# Side-chain replacements in a minibinder against a DUF6471 domain-containing protein

The target is a DUF6471 domain-containing protein from the Terrabacteria group.

Target sequence: MGLKEEIKAYIVSSGWSITDLNTELNKINGTDSSVQNLSNKIRKGSLKYSEVLQIAEIIGYDIKWIKKEGK

Starting binder sequence: SASERVPLYVAGRRFIFTGRHARIFDIFLLQFDHYDDDFEDRLEARVRALGDEPSDEAVFDALMSIYRSKDPEELARILRLAAQ

The two are predicted to dock like this:
């Protein structure tokens, strides 16, 4: 599964609208970015890791680093 | 509340979708893969062709027309989701 498909799947599964997600992200970051800009970032796979972490927190997911065996 | 009002910025203007149109546009923004520069150019051209003060409804109809031309089966799926 590619990056954009994975992020879309988690947002859809959570039941959050992208409009409400955008509103919450703007509140956290003190920004006024459009929902179209967020849609573009998701589609293009241009989200920063910090943005992915914020999205996960909002929609109710944890992101975990799992160490590969033998590393 | 969530998804009651969804803004669209196009042609230097802001339009506000409400009700079923807001729901359709919100799902569209998340799930439509063909929203690219060509789509945006076509939408801007269609909106400017509507005149100086197009209604939100006229702009939504333009959006749906371009969407239907790009992927009518995906539009049908999104319309079914919005109706739930």
């Amino acid at each position: 599964m590619g990056l954009k498909e994975e992020i879309k799947a988690y947002i859809v599964s959570s039941g959050w609208s992208i409009t409400d997600l955008n509103t919450e992200l703007n509140k956290i970051n003190g920004t006024d970015s459009s929902v179209q800009n967020l849609s573009n970032k998701i589609r293009k796979g241009s989200l920063k890791y910090s943005e992915v972490l914020q999205i996960a927190e909002i929609i109710g997911y944890d992101i975990k680093w799992i160490k590969k065996e033998g590393k | 509340s969530a998804s009651e009002r969804v803004p669209l910025y196009v042609a230097g203007r802001r339009f506000i979708f409400t009700g079923r149109h807001a729901r359709i546009f919100d799902i569209f923004l998340l799930q439509f893969d063909h929203y690219d520069d060509d789509f945006e150019d076509r939408l801007e051209a269609r909106v400017r062709a509507l005149g100086d003060e197009p209604s939100d409804e006229a702009v939504f109809d333009a959006l749906m027309s371009i969407y239907r031309s790009k992927d009518p089966e995906e539009l049908a799926r999104i319309l079914r989701l919005a109706a739930q």

All structures and binding outcomes described here are computed predictions, and none comes from an experiment.

## 1. Leu30Ser

Binder Leu30, in helix 1, rests against Lys8, Ile11, Val12 and Ile18 of the target. The serine candidate is predicted to bind worse than the starting design, which serves as the baseline. Ser30 only grazes Ile18, and binder Asp26 and Leu29 lose some of their contacts. Binder Phe32 now meets target Lys8, Ile18 and Ile42, but apparently cannot make up for the loss of leucine from this largely nonpolar patch.

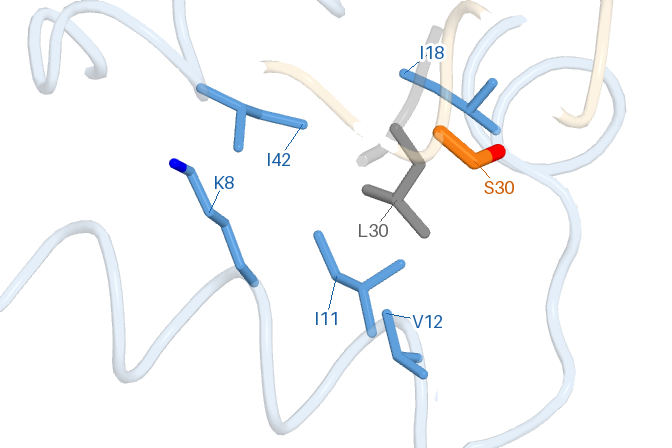
Leu30Ser, with the old side chain in gray, the new one in orange, and target Lys8, Ile11, Val12, Ile18 and Ile42 in blue. In every panel, a dashed line is a polar contact in that particular model; the text goes by what most predictions agree on, which may be fewer bonds.

## 2. Leu30Met

Methionine replaces the same leucine on the patch around target Ile11 and Val12. The calculation strongly disfavors this candidate. No reliable binding arrangement emerges, so new contacts cannot be assigned. Since methionine is also nonpolar, the compact, branched shape of leucine probably matters too.

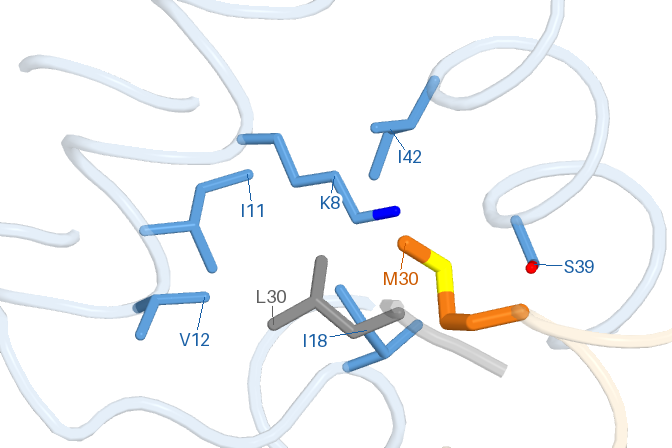
Leu30Met, shown with target Lys8, Ile11, Val12, Ile18, Ser39 and Ile42.

## 3. Leu8Asn/Tyr9Phe

In binder strand 1, Leu8 lies against target Gln36, while Tyr9 touches target Ser34 and forms a backbone hydrogen bond to Gln36. Predicted binding is much weaker with the two replacements, and the binder's placement is uncertain. Losing the nonpolar surface of Leu8 is a plausible cause, although the two effects cannot be separated.

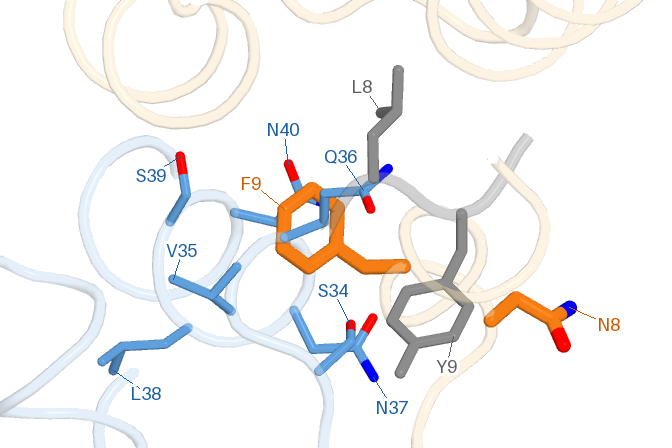
Leu8Asn/Tyr9Phe superimposed on the baseline's pose, beside the target stretch from Ser34 to Asn40.

## 4. Asp26Tyr

Asp26, in binder helix 1, touches target Ser17 and hydrogen-bonds to the backbone of Ile18 and Thr19 and to the Thr19 side chain. The tyrosine candidate is expected to be a far weaker binder, and it has no dependable modelled complex. A small carboxylate suits the exposed backbone amides at the start of a target helix, and a bulky ring probably cannot reproduce that fit.

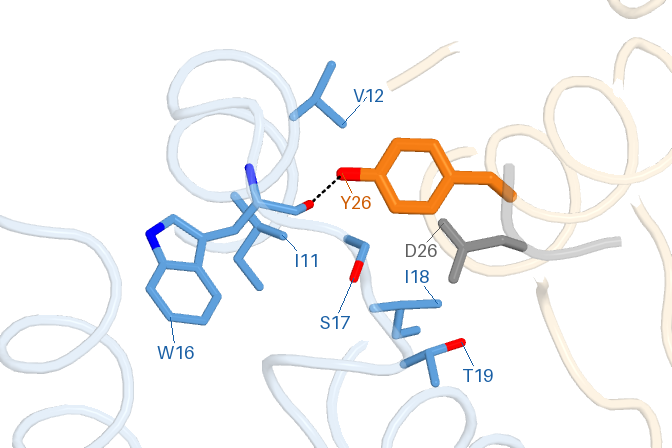
Asp26Tyr near target Trp16, Ser17, Ile18 and Thr19.

## 5. Phe32Leu

Phe32 sits in a binder loop and only brushes target Arg43. With leucine there, predicted binding is essentially unchanged, and the baseline stays. Leu32 makes glancing contact with target Lys8 and Arg43, while binder Leu29 loses its contact with Ile18. The aromatic ring seems to contribute little here.

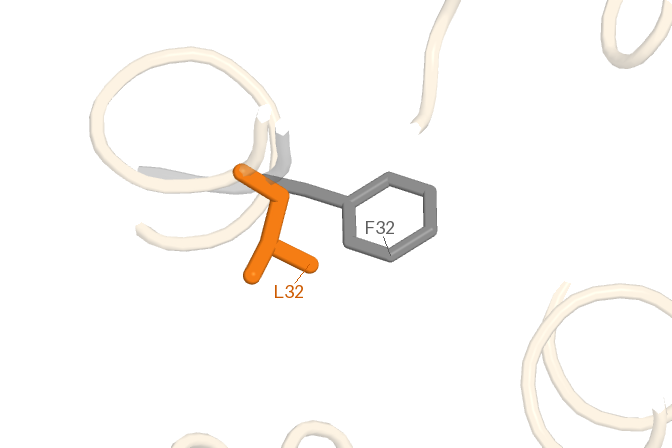
Phe32Leu, with no target residue near enough to be drawn.

## 6. Leu8Ala/Tyr9Arg

This candidate alters the strand pair that lies against target Gln36 and Ser34, shortening one side chain and making the other positive. It underperforms markedly in silico and cannot be placed with confidence. Alanine may cover too little of Gln36, or arginine may be repelled by nearby basic residues of the target, but neither replacement is tested alone.

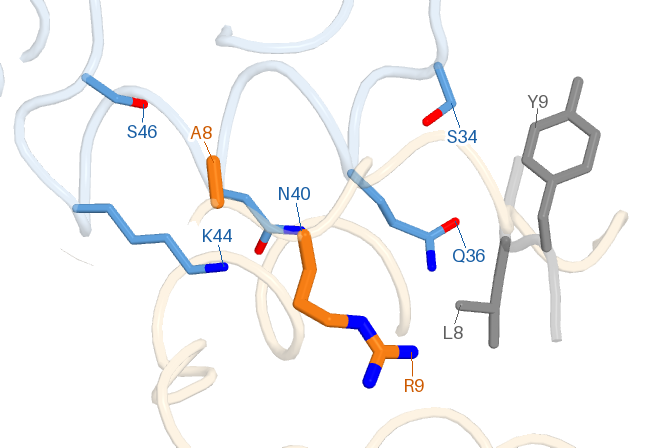
Leu8Ala/Tyr9Arg superimposed on the baseline's pose, with target Ser34, Gln36, Asn40, Lys44 and Ser46.

## 7. Leu30Trp/Tyr35Lys

Binder Leu30 occupies the nonpolar patch, and loop residue Tyr35 makes a hydrogen bond to target Gln36 and a backbone hydrogen bond to Arg43. The double replacement is predicted to bind far worse, with no trustworthy contacts to inspect. Tryptophan may be too large for the patch, and lysine brings a positive charge near Arg43. Either could be responsible.

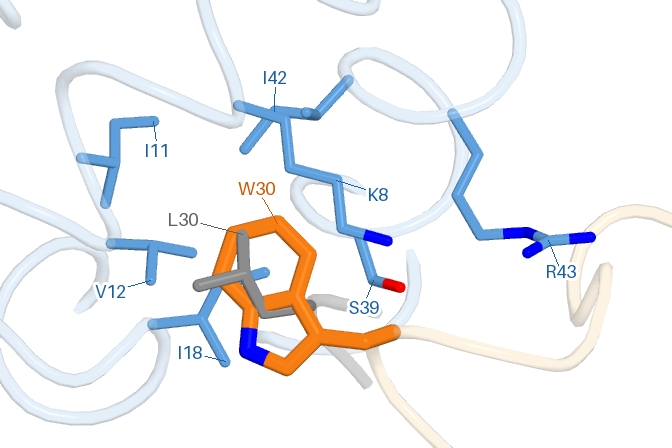
Leu30Trp among target Lys8, Ile11, Val12, Ile18, Ile42 and Arg43.

## 8. Leu29Phe

Leu29, in binder helix 1, nestles among target Ile18, Val35, Gln36 and Ser39, and its backbone hydrogen-bonds to Ser39. Phenylalanine is disfavored by the calculation, so the starting design remains the baseline. The new complex is too uncertain to interpret, but a rigid ring may crowd a space that fits leucine.

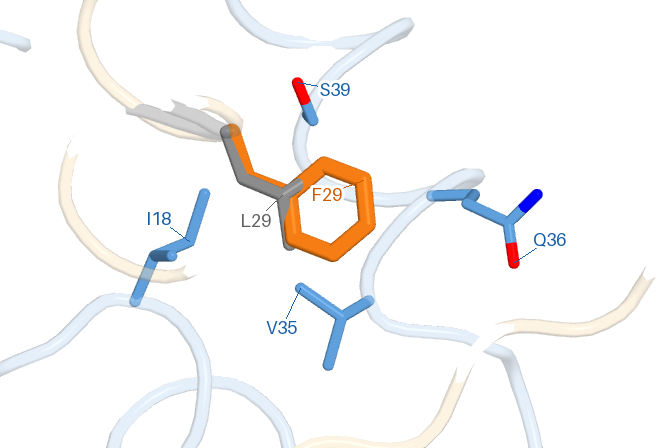
Leu29Phe with target Ile18, Val35, Gln36 and Ser39.

## 9. Tyr9Glu

Binder Tyr9, which touches target Ser34 and bonds through its backbone to Gln36, is now replaced alone. The candidate outperforms the baseline in silico and takes its place. Glu9 keeps the backbone bond and gives up the Ser34 contact, so the ring appears dispensable. The contacts do not explain the gain, though a negative charge may complement the target's nearby lysine and arginine side chains.

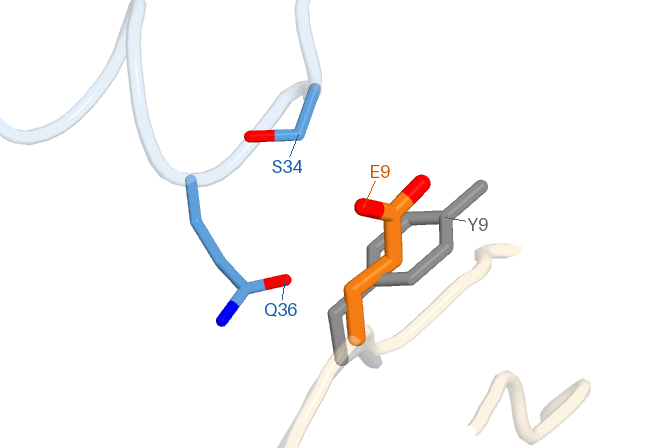
Tyr9Glu beside target Ser34 and Gln36.

## 10. Glu4Phe/Phe28Met

Neither Glu4, in the binder's opening loop, nor Phe28, in helix 1, has a lasting contact with the target. Predicted binding is stronger with the pair replaced, and both replacements enter the baseline. Phe4 lies against target Ser17 and Thr19, Met28 makes no stable contact, and binder Leu29 loses touch with Ile18. The new ring contact is the likelier source of the gain, but a contribution from Met28 cannot be excluded.

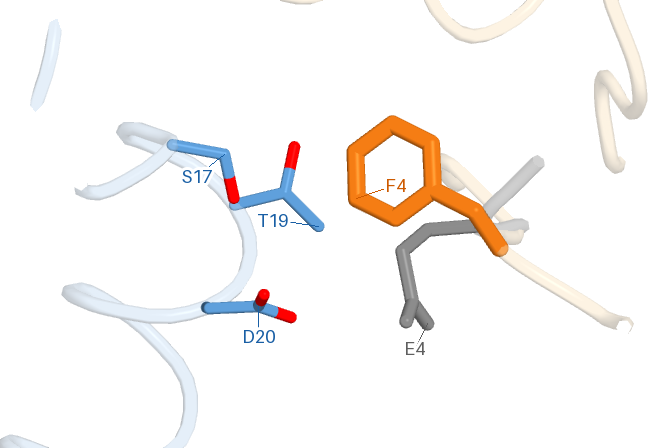
Glu4Phe with target Ser17, Thr19 and Asp20.

## 11. Asp41Arg

This replacement reverses a charge in binder helix 2, where Asp41 has no persistent target contact. The candidate is predicted to bind about as well as the baseline and is not retained. Arg41 also stays clear of the target, which probably explains the tolerance.

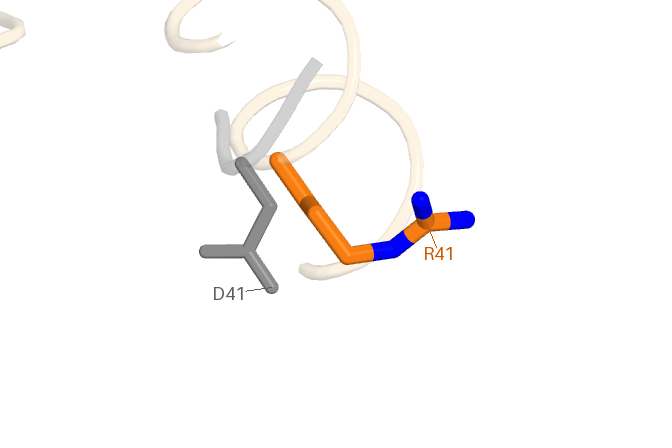
Asp41Arg, with no target residue within drawing range.

## 12. Leu79Met

Leu79 lies in binder helix 4, outside the interface. The calculation shows no real preference between methionine and leucine, and the baseline is kept. Met79 does not engage the target either. The same exchange is costly at position 30, suggesting that its effect depends on the surface the side chain must fit.

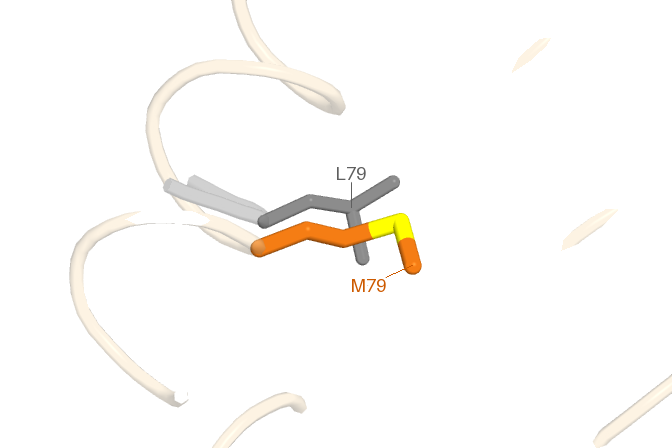
Leu79Met, with no target residue close enough to appear.

## 13. Phe4Tyr

A hydroxyl is added to binder Phe4, the ring resting on target Ser17 and Thr19. This candidate is expected to be a much weaker binder. Tyr4 forms a hydrogen bond to Ser17 but loses the close packing against both residues. The bond, which must compete with water, seems a poor trade for that packing.

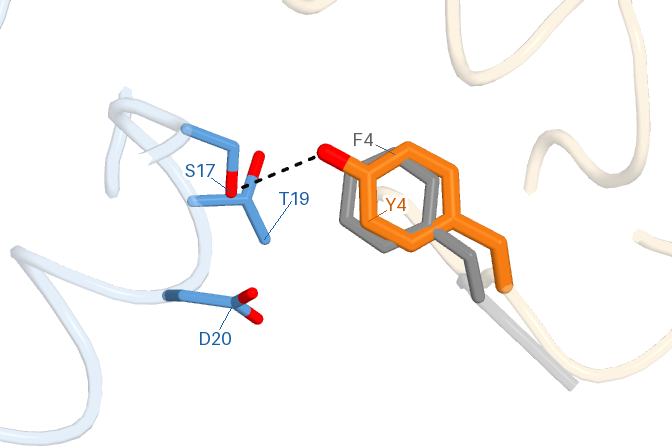
Phe4Tyr next to target Ser17, Thr19 and Asp20.

## 14. Phe4Gln/Leu29Lys

In the baseline, Phe4 covers target Ser17 and Thr19, and Leu29 contacts target Val35, Gln36 and Ser39. Replacing both is heavily disfavored by the calculation, which finds no convincing bound arrangement. Two nonpolar contact residues become polar at once, and burying a lysine could be especially costly, but the share of each is unknown.

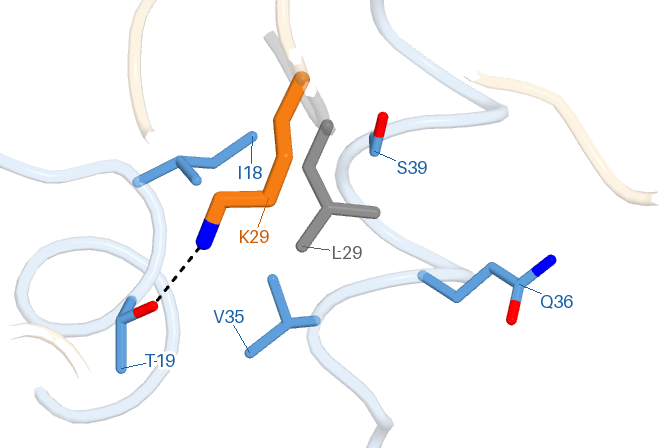
Leu29Lys with target Ile18, Thr19, Val35, Gln36 and Ser39.

## 15. Tyr67Ala

Tyr67, in binder helix 3, makes no sustained contact with the target. The alanine candidate is predicted to bind better and becomes the baseline. Ala67 likewise stays out of the interface, yet binder Leu29 regains target Ile18, Leu30 reaches Ile42, and Asp37 gains a salt bridge to Arg43. Removing a bulky side chain may let the binder's helices settle differently, an indirect effect that the contacts suggest but do not establish.

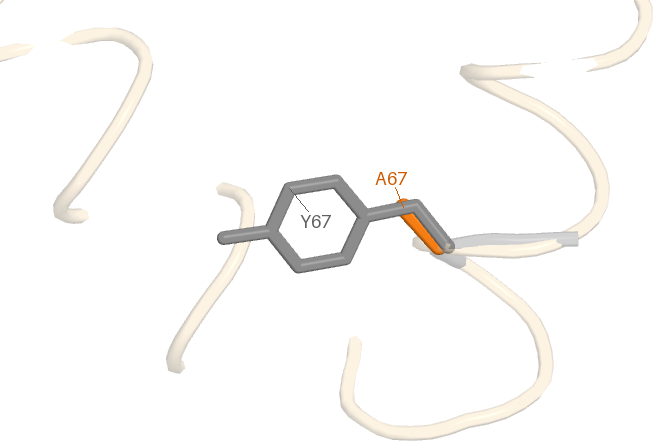
Tyr67Ala, with no target residue near enough to show.

## 16. Asp26His/Asp37Gly

Binder Asp26 supplies the hydrogen bonds to target Ile18 and Thr19, while Asp37, in helix 2, forms salt bridges with target Arg43 and Lys44. Predicted binding is far weaker without the two carboxylates, and the complex is poorly defined. Both sets of polar contacts are presumably disrupted, and glycine may also loosen the helix. The cost of losing Asp37 alone remains unknown.

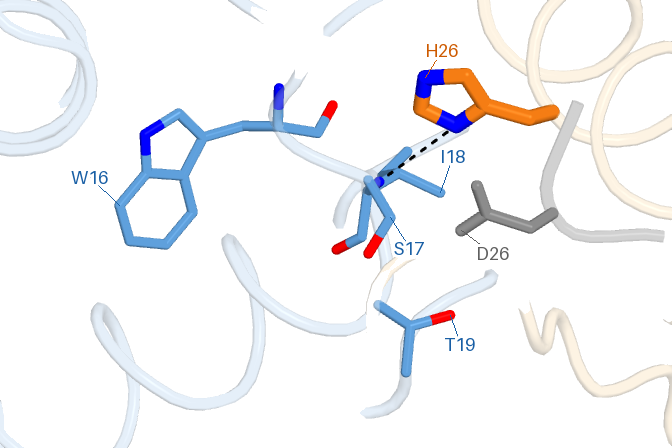
Asp26His beside target Trp16, Ser17, Ile18 and Thr19.

## 17. Phe4Tyr/Asp26Met

Binder Phe4 and Asp26 both engage the target segment from Ser17 to Thr19, the first by packing and the second mainly by hydrogen bonds. The candidate underperforms the baseline by a wide margin in silico. Tyr4 touches and hydrogen-bonds to target Ser17 and Asp20, whereas Met26 merely leans on Thr19. Loss of the aspartate's bonds probably contributes, although Phe4Tyr is also strongly disfavored alone in candidate 13.

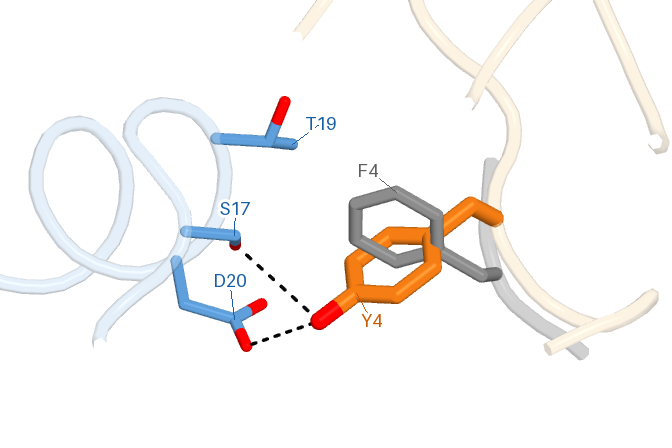
The Phe4Tyr replacement of this pair, with target Ser17, Thr19 and Asp20.

## The best design and what the target favors

Candidate 15 is the best overall. It carries Glu4Phe/Tyr9Glu/Phe28Met/Tyr67Ala and is predicted to bind far better than the starting design.

Final binder sequence: SASFRVPLEVAGRRFIFTGRHARIFDIMLLQFDHYDDDFEDRLEARVRALGDEPSDEAVFDALMSIARSKDPEELARILRLAAQ

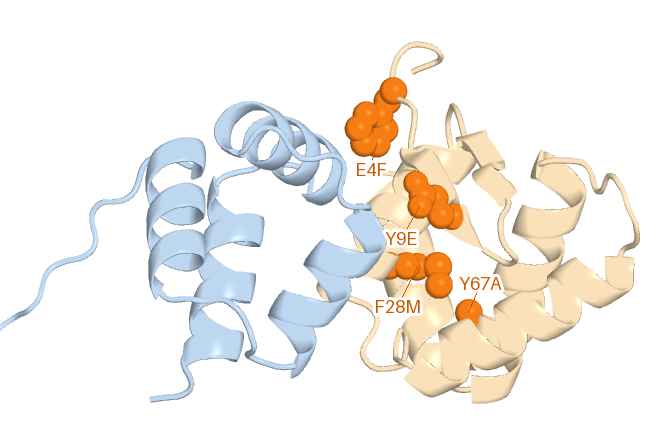
The whole final complex, with the target in pale blue, the binder in pale orange, and side chains that differ from the start as orange spheres.

The predictions favor leucines at binder positions 29 and 30, covering the target surface formed by Ile11, Val12, Ile18, Val35 and Ile42. Beside them, they favor aspartate at position 26 to hydrogen-bond with target Ile18 and Thr19, and phenylalanine at position 4 to lie over Ser17 and Thr19. Along target Gln36, the preferred binder strand has Leu8 and Glu9, although position 8 is only varied together with 9. Binder Asp37 complements target Arg43 and Lys44, and alanine at position 67 appears to help from outside the interface.

The calculations disfavor serine or methionine at position 30, phenylalanine at 29, and tyrosine at 4 or 26. Every candidate that puts a new positive charge at the interface is also disfavored, though each carries a second replacement. The replacements tried at positions 32, 41 and 79 leave predicted binding about the same.